# Shaping a minibinder against a DUF2344 domain-containing protein

The surface this binder covers is rich in arginine, with a few acidic side chains and a nonpolar patch of tryptophan, leucine and proline. It spans helices, loops and strands of a DUF2344 domain-containing protein from Chthonomonadaceae.

Target sequence, possibly a single domain: MPKFLLIFSKDEPVRWLGHLDILRTFERAIRRAELPIAFSAGFNPREKIVFASALGTGITGGAERAVIELTQTIDPTDLLNRLNVTLPDGLYLHHCEELPPTLEKSALSGYDRGEYEVTLSLSAGITVLHIEQGIATLLNSDAVLIEREKEGKSKTVDIRPNLFALSLVEESVTETRATIRMRVGQGENGTAKPGEVVTALAQHLPGEKVTLRRSHRVRPIQRDVENARSLSAASEPISEELQV

Starting binder, 94 residues long: MLSEREREELEEFERSLKEFKELQERIKESFYEDDLDDDEDEVDKLRAILQMIRFAAEDLGDEDFSRIYEEFAEKYEKIKRRFNEIIEKRKSSQ

Co-folded model of the target and the binder:
């Protein structure tokens, strides 16, 4: 049965919805659009929709990935337009394409990194230089230790191996706000959560308070691939190179 | 008799109403201007829950569910208006 890649955004109106809420919202939207969705087998059949990675409560996203399976082919533009009519404010499809069988597996696999823009709340007196120096200190550290709780127990974890990039967005600093960009691991090779990176950054500032105000995943990143995995490869010449 | 899907929709609708009421009560107790960022987050959470209520009410289709949604939408607008008033008061006192 034909499968379709969906690229969508999760915005402020639904920011506080969790992954299961988003999943159920898509299920409702698909049903209301009267799309010929395929269903799972068993006692409690569910719409066949799979996400590349979960996007948690409080996090917005700009280019999230999902695959749906239909019982018949539909024009991808028609599919996109019909779903956008039935999705609530704050969820929006930017792209839809039919997946050839050779690309179905790769459409969702290996998205174990994320690129984020994070807005910080600053206390008075925190400057561009303070933030830049804190970032440099963090990136030059051999380890970045944070505390995680699991089943009521605290565990020390080193997130440095999963912090691939961290930078201050130019001209974003105000008396109360700043924006940083980061690329972090979020899969089988380990995880560094944006909030953990912000907590660690705050520890390298001169006694000032810095907290996470907003977290936005610009896009999930596929492991070992230079470019965003594009399904247009089936319609174009072979890509030039993959980044190491 | 409700289908399995309709039962799930009703359960989600009822859960969302409960979550809204609980958050509404917490907001009434916590709006003391200590941290406007936290207050904004609570108002935004109410909006997200309200959208879940709306979405479920539309699928259930009965006028009773639509009326309940409208009641909760009005509650949200009152809370949002109060939050905006607190923001304006804080700014004018700066």
């Amino acid at each position: 049965m034909p499968k379709f890649l969906l690229i969508f955004s999760k915005d402020e109106p639904v920011r506080w919805l969790g992954h299961l809420d988003i999943l159920r919202t898509f299920e409702r939207a698909i049903r209301r659009a009267e799309l010929p969705i395929a269903f799972s087998a068993g006692f409690n059949p569910r719409e066949k929709i799979v996400f590349a990675s979960a996007l948690g409560t409080g996090i917005t996203g700009g280019a999230e990935r999902a695959v749906i399976e239909l019982t018949q082919t539909i024009d991808p533009t028609d599919l996109l337009n019909r779903l956008n009519v039935t999705l609530p404010d704050g969820l929006y499809l930017h792209h839809c394409e039919e997946l050839p069988p050779t690309l179905e597996k790769s459409a969702l696999s290996g998205y174990d990194r994320g690129e984020y823009e994070v807005t910080l709340s600053l206390s008075a007196g925190i400057t561009v230089l303070h933030i830049e120096q804190g970032i440099a200190t963090l990136l030059n550290s051999d380890a970045v230790l944070i505390e995680r709780e699991k089943e009521g127990k605290s565990k020390t974890v080193d997130i440095r191996p999963n912090l691939f990039a961290l930078s201050l967005v130019e001209e974003s600093v105000t008396e109360t706000r700043a924006t940083i960009r980061m690329r972090v691991g979020q899969g089988e090779n380990g995880t560094a959560k944006p909030g953990e990176v912000v907590t660690a950054l705050a520890q390298h500032l001169p006694g000032e308070k810095v907290t996470l105000r907003r977290s936005h995943r610009v896009r999930p990143i596929q492991r070992d691939v230079e470019n965003a995995r594009s399904l247009s490869a089936a319609s174009e010449p072979i890509s030039e190179e993959l980044q190491v | 008799m409700l289908s399995e899907r309709e039962r799930e929709e009703l359960e989600e609708f009822e859960r969302s109403l409960k979550e809204f009421k609980e958050l509404q009560e917490r907001i009434k107790e916590s709006f003391y201007e200590d941290d406007l960022d936290d207050d904004e987050d609570e108002v935004d959470k109410l909006r997200a829950i309200l959208q879940m209520i709306r979405f479920a009410a539309e699928d259930l289709g009965d006028e009773d569910f639509s009326r309940i949604y409208e009641e909760f939408a009005e509650k949200y607008e009152k809370i949002k208006r109060r939050f905006n008033e607190i923001i304006e008061k804080r700014k004018s006192s700066q």

The binder meets the target with its first two helices. Each variant is made from, and compared with, the best design so far, called the reference. All structures and binding effects are computed rather than measured, and may be mistaken.

## 1. Binder positions 9 and 55

Introduced into the binder, leucine in place of Glu9 and tyrosine in place of Phe55 leave predicted affinity about the same. Leu9 gives up salt bridges to target Arg28 and Arg31. Tyr55 keeps the ring's packing and adds contacts with target Arg32 and the Thr86 backbone, so gain and loss may cancel. The starting design remains the reference.

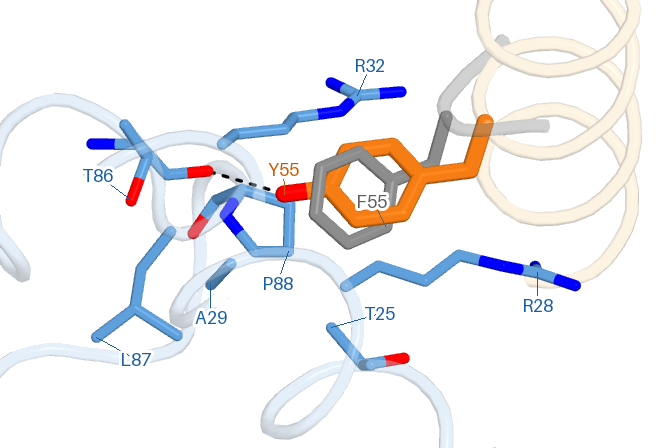
Tyrosine (orange) in place of Phe55 (gray), with target residues including Arg32, Thr86 and Pro88 in blue. These views use one predicted model apiece and draw its polar contacts as dashes; some don't hold up in repeat predictions, and the text doesn't count them.

## 2. Binder positions 12 and 59

As modelled, aspartate in place of Glu12 and threonine in place of Asp59 render the binder about as sticky as before. Position 12 moves its salt bridge from target Arg24 to Arg28, while neutral Thr59 loses those to Arg31 and Arg32. The charge at 59 seems dispensable here, and neither replacement is kept.

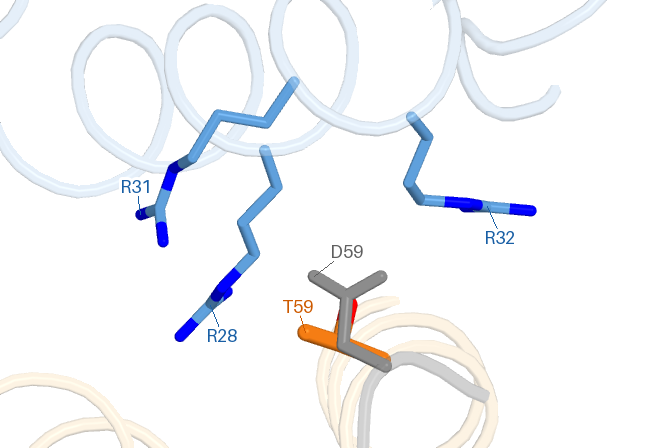
Threonine in place of Asp59, beside target Arg28, Arg31 and Arg32.

## 3. Binder positions 47 and 59

The variant with glutamate in place of Arg47 and asparagine in place of Asp59 is predicted to bind far less strongly. No reliable complex emerges, leaving only the old contacts as a guide. Arg47 rests against target Pro13 and pairs with Asp89, which glutamate could repel. Since variant 2 tolerates a neutral residue at 59, the charge reversal is the likelier cause.

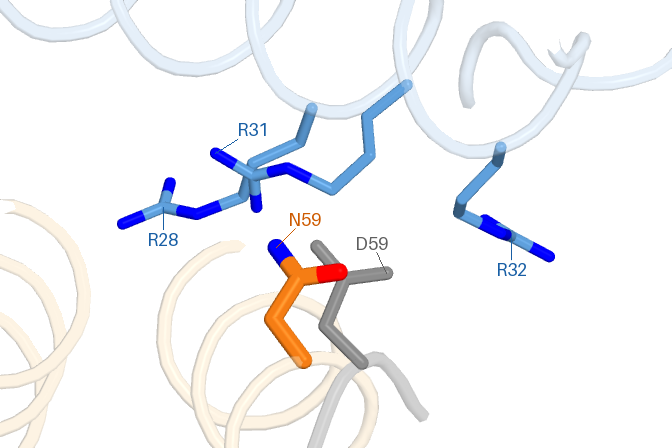
Asparagine in place of Asp59, near target Arg28, Arg31 and Arg32.

## 4. Binder positions 4 and 40

Glutamine in place of Glu4, with arginine in place of Glu40, marks no real change from the reference in predicted binding. Gln4 gains a hydrogen bond to target Asn44, while position 40 loses its salt bridge to target Arg213. The effects may offset each other, and the reference stands.

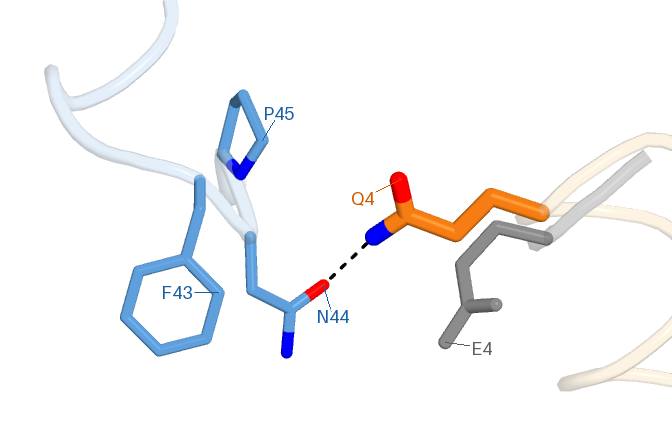
Glutamine in place of Glu4, with target Phe43, Asn44 and Pro45.

## 5. Binder positions 44 and 52

For predicted binding, alanine in place of Asp44 with glycine in place of Met52 is highly detrimental. In the reference, Asp44 pairs with target Arg15 and Arg214, and Met52 lies against target Leu17 and Asp21. The variant cannot be placed with confidence. Its small residues presumably forfeit these contacts, and glycine may also loosen the helix.

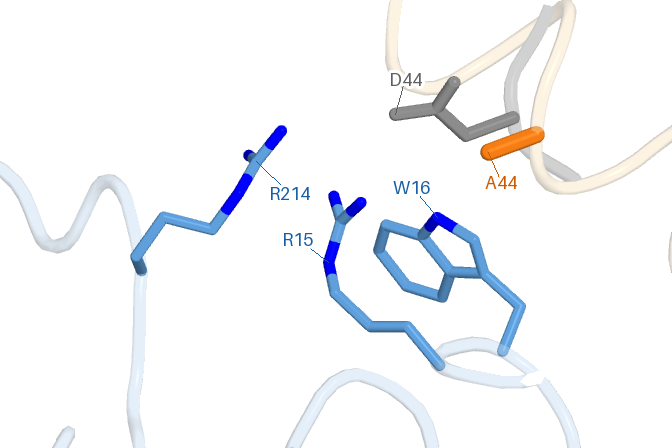
Alanine in place of Asp44, near target Arg15, Trp16 and Arg214.

## 6. Binder positions 51 and 56

Introduced together, serine in place of Gln51 and glycine in place of Ala56 severely compromise predicted affinity, leaving the bound arrangement uncertain. Gln51 hydrogen-bonds to the backbone of target Pro13, which serine may be too short to reach. Ala56 only grazes target Arg28, so any harm from glycine may come through helix stability.

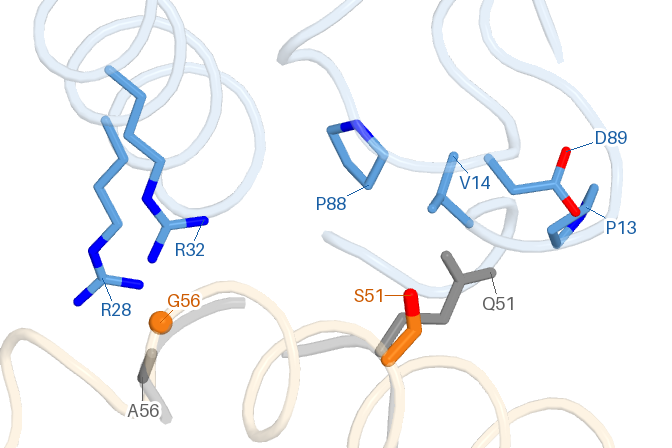
Serine in place of Gln51 and glycine in place of Ala56, near target Pro13, Arg28 and Asp89.

## 7. Binder positions 8 and 12

In the prediction, tyrosine in place of Glu8 and aspartate in place of Glu12 make the binder stickier toward the target. Tyr8 trades a salt bridge with target Arg46 for packing against Arg24 and Arg46 and a hydrogen bond to Glu27. Asp12 pairs with target Arg28 as well as Arg24, despite approaching acidic Asp21. Either replacement could be responsible, and both enter the reference.

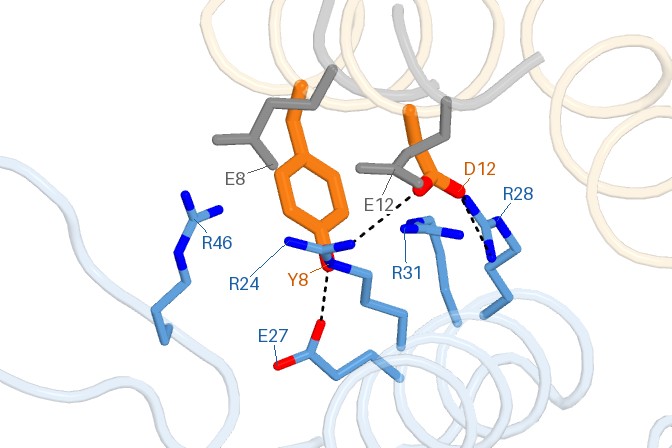
Tyrosine in place of Glu8 and aspartate in place of Glu12, with target Arg24, Glu27, Arg28 and Arg46.

## 8. Binder positions 37 and 45

The variant with tryptophan in place of Asp37 and valine in place of Lys45 is expected to bind much less strongly, and yields no dependable structure. Asp37 forms salt bridges with target Arg177 and Arg213, which tryptophan cannot do. Lys45 lies against target Trp16, and valine, shorter and less suited to helices, may fill that role poorly.

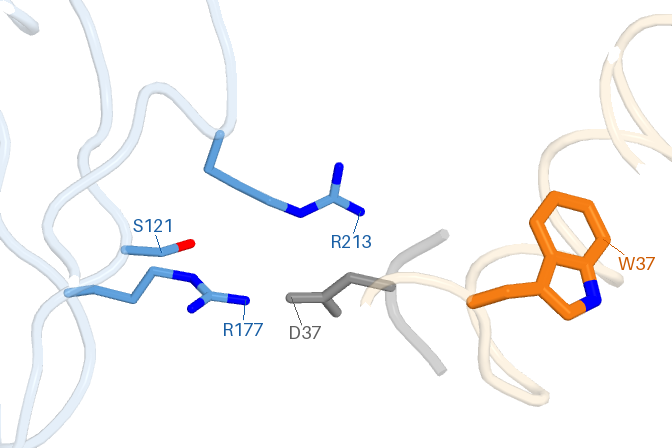
Tryptophan in place of Asp37, overlaid on the earlier design's pose beside target Ser121, Arg177 and Arg213.

## 9. Binder positions 45 and 55

Phenylalanine in place of Lys45, with valine in place of Phe55, is a large predicted regression from the reference. Without a trustworthy complex, the reasons are tentative. A rigid ring may fit against target Trp16 less well than flexible lysine, and valine may fall short of target Arg28 and Pro88, where Phe55 rests.

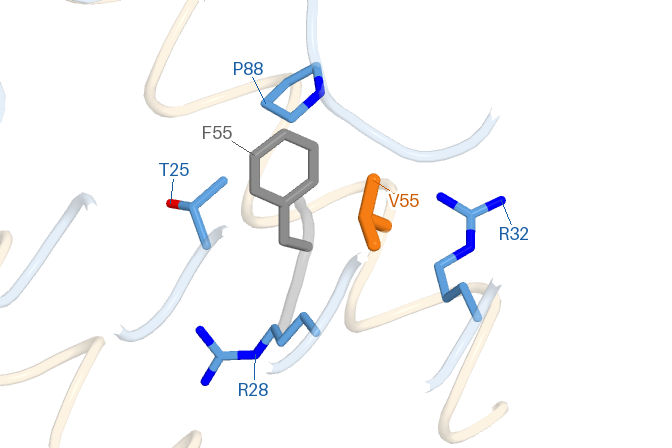
Valine in place of Phe55, near target Thr25, Arg28, Arg32 and Pro88.

## 10. Binder positions 45 and 51

For computed binding, asparagine in place of Lys45 with phenylalanine in place of Gln51 is detrimental. Asn45 still meets target Trp16. Gln51 only brushes the target in this reference, whereas Phe51 presses against target Leu17 and Pro88. Binder Phe55 meanwhile loses its hold on Pro88, suggesting that the rings compete for space.

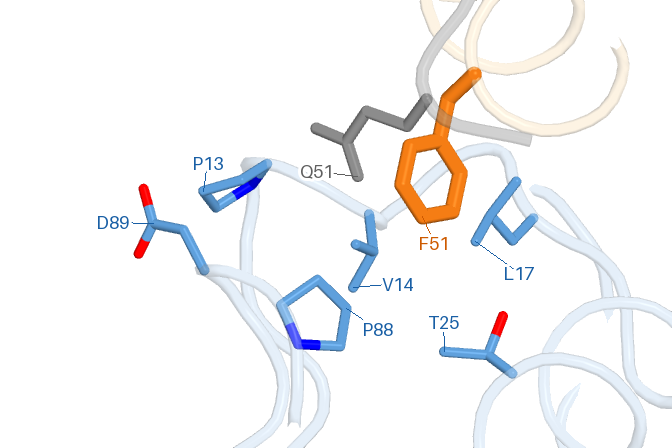
Phenylalanine in place of Gln51, with target Pro13, Leu17 and Pro88.

## 11. Binder positions 8 and 37

Built into the binder, alanine in place of Tyr8 and glutamate in place of Asp37 lower predicted affinity. Ala8 loses tyrosine's packing and its hydrogen bond to target Glu27. Glu37 retains the salt bridges but exchanges a backbone hydrogen bond with target Arg213 for a bond to Ser121. The larger loss of contact is at position 8, though either replacement may contribute.

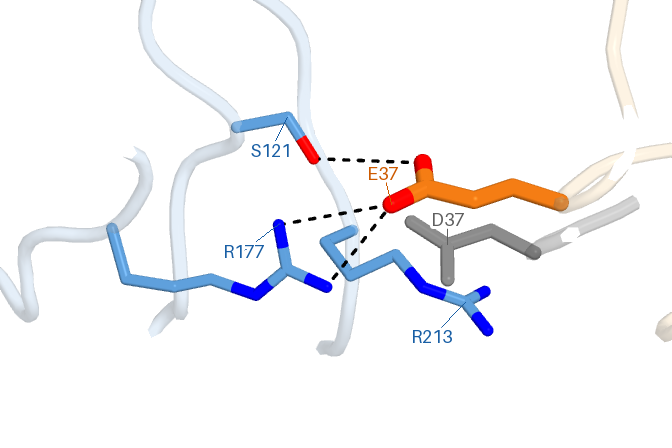
Glutamate in place of Asp37, beside target Ser121, Arg177 and Arg213.

## 12. Binder positions 8 and 16

As modelled, glutamate in place of Tyr8 and lysine in place of Ser16 render the binder stickier. Glu8 gives up the ring's contacts, regains its salt bridge to target Arg46 and hydrogen-bonds to Asn44. Lys16 pairs with target Asp21, where serine has no lasting contact. Since Glu8 merely restores the starting residue, this new pair is a plausible, though unproven, source of the gain. Both carry forward.

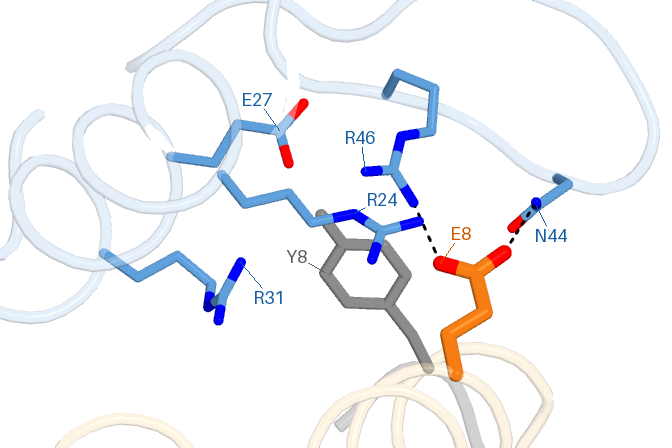
Glutamate in place of Tyr8, with target Arg24, Glu27, Asn44 and Arg46.

## 13. Binder positions 44 and 55

The variant with glutamate in place of Asp44 and leucine in place of Phe55 is predicted to bind more strongly. In this reference, Asp44 sits near like-charged target Glu12 and lacks its earlier salt bridges. The longer Glu44 stays near that acid but pairs with target Arg15 and Arg214 and hydrogen-bonds to Trp16. Leu55 packs less widely than phenylalanine, yet keeps contact with target Pro88 and a backbone hydrogen bond with Arg32. The replacements join the reference together.

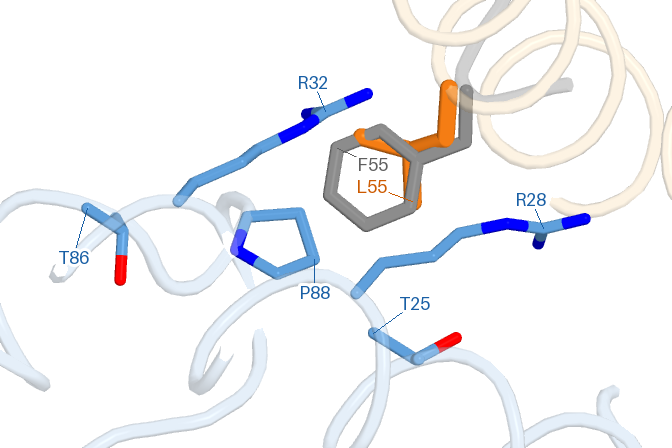
Leucine in place of Phe55, beside target Thr25, Arg28, Arg32 and Pro88.

## 14. Binder positions 24 and 87

Glutamate in place of Gln24, with valine in place of Ile87, brings essentially no predicted change from the reference. Neither position has sustained contact with the target before or after, and neither replacement is kept.

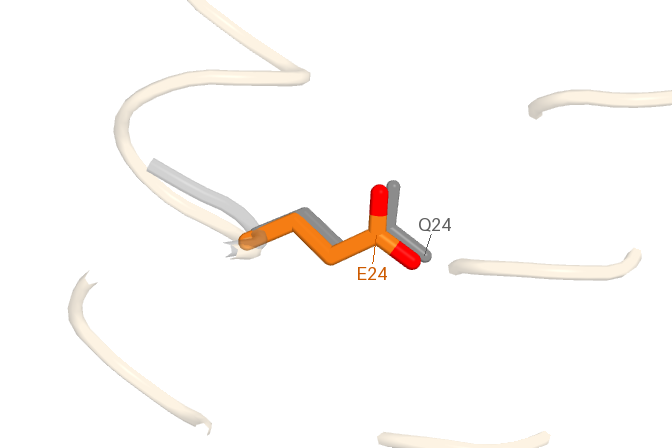
Glutamate in place of Gln24, with no target residue near enough to draw.

## 15. Binder positions 1 and 45

For predicted binding, glycine in place of Met1 with methionine in place of Lys45 is roughly neutral, so the reference stays. Position 1 makes no lasting target contact either way. Met45 lies against target Trp16 as lysine does, suggesting that a long, flexible chain matters more here than charge.

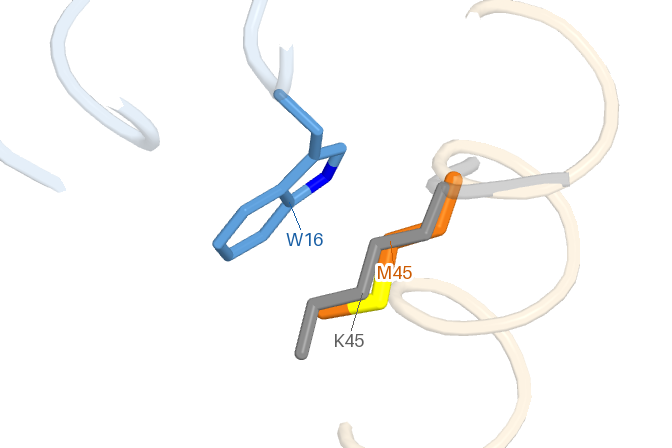
Methionine in place of Lys45, beside target Trp16.

## 16. Binder positions 45 and 56

Introduced into the binder, phenylalanine in place of Lys45 and tryptophan in place of Ala56 sharply reduce predicted affinity, and no convincing complex results. Phenylalanine may again suit target Trp16 poorly, while tryptophan may crowd target Arg28, which Ala56 just touches.

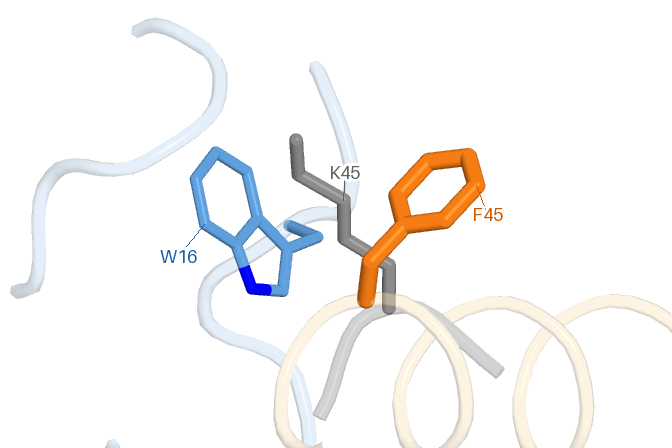
Phenylalanine in place of Lys45, near target Trp16.

## What this target wants from a binder

The best design is variant 13, predicted to bind far better than the start, with a confidently modelled interface. It differs from the start by Asp12, Lys16, Glu44 and Leu55.

Final sequence: MLSEREREELEDFERKLKEFKELQERIKESFYEDDLDDDEDEVEKLRAILQMIRLAAEDLGDEDFSRIYEEFAEKYEKIKRRFNEIIEKRKSSQ

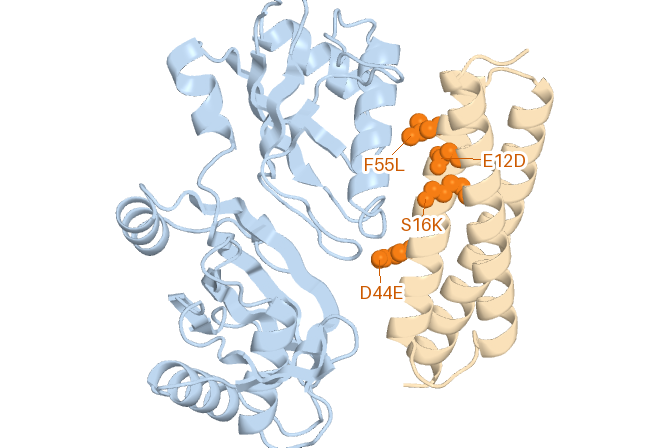
The final complex, with the target pale blue, the binder pale orange and side chains that differ from the start as orange spheres.

The predictions favor acidic side chains facing the target's arginines. On the binder's first helix, Glu8, Glu9 and Asp12 engage target Arg46, Arg31 and Arg28. On the second, Asp37, Asp41 and Glu44 engage target Arg177, Arg213, Arg214 and Arg15, while the acids at 40 and 59 seem more expendable. Positive charge is favored opposite target acids, with binder Lys16 meeting target Asp21, and binder Arg47 meeting target Glu12 and Asp89.

At the nonpolar patch, the models favor lysine or methionine at 45 against target Trp16, binder Ala48 and Met52 against target Leu17, and leucine or an aromatic ring at 55 against target Pro88. Binder Gln51 supplies hydrogen bonds to the target's backbone.

The predictions argue against reversing the charge at 47, trimming 8 or 44 to alanine, placing glycine or valine on the second helix's binding face, or adding bulky rings at 37, 45, 51 or 56. Each of these cautions rests on paired replacements, so the blame on any single position remains an inference.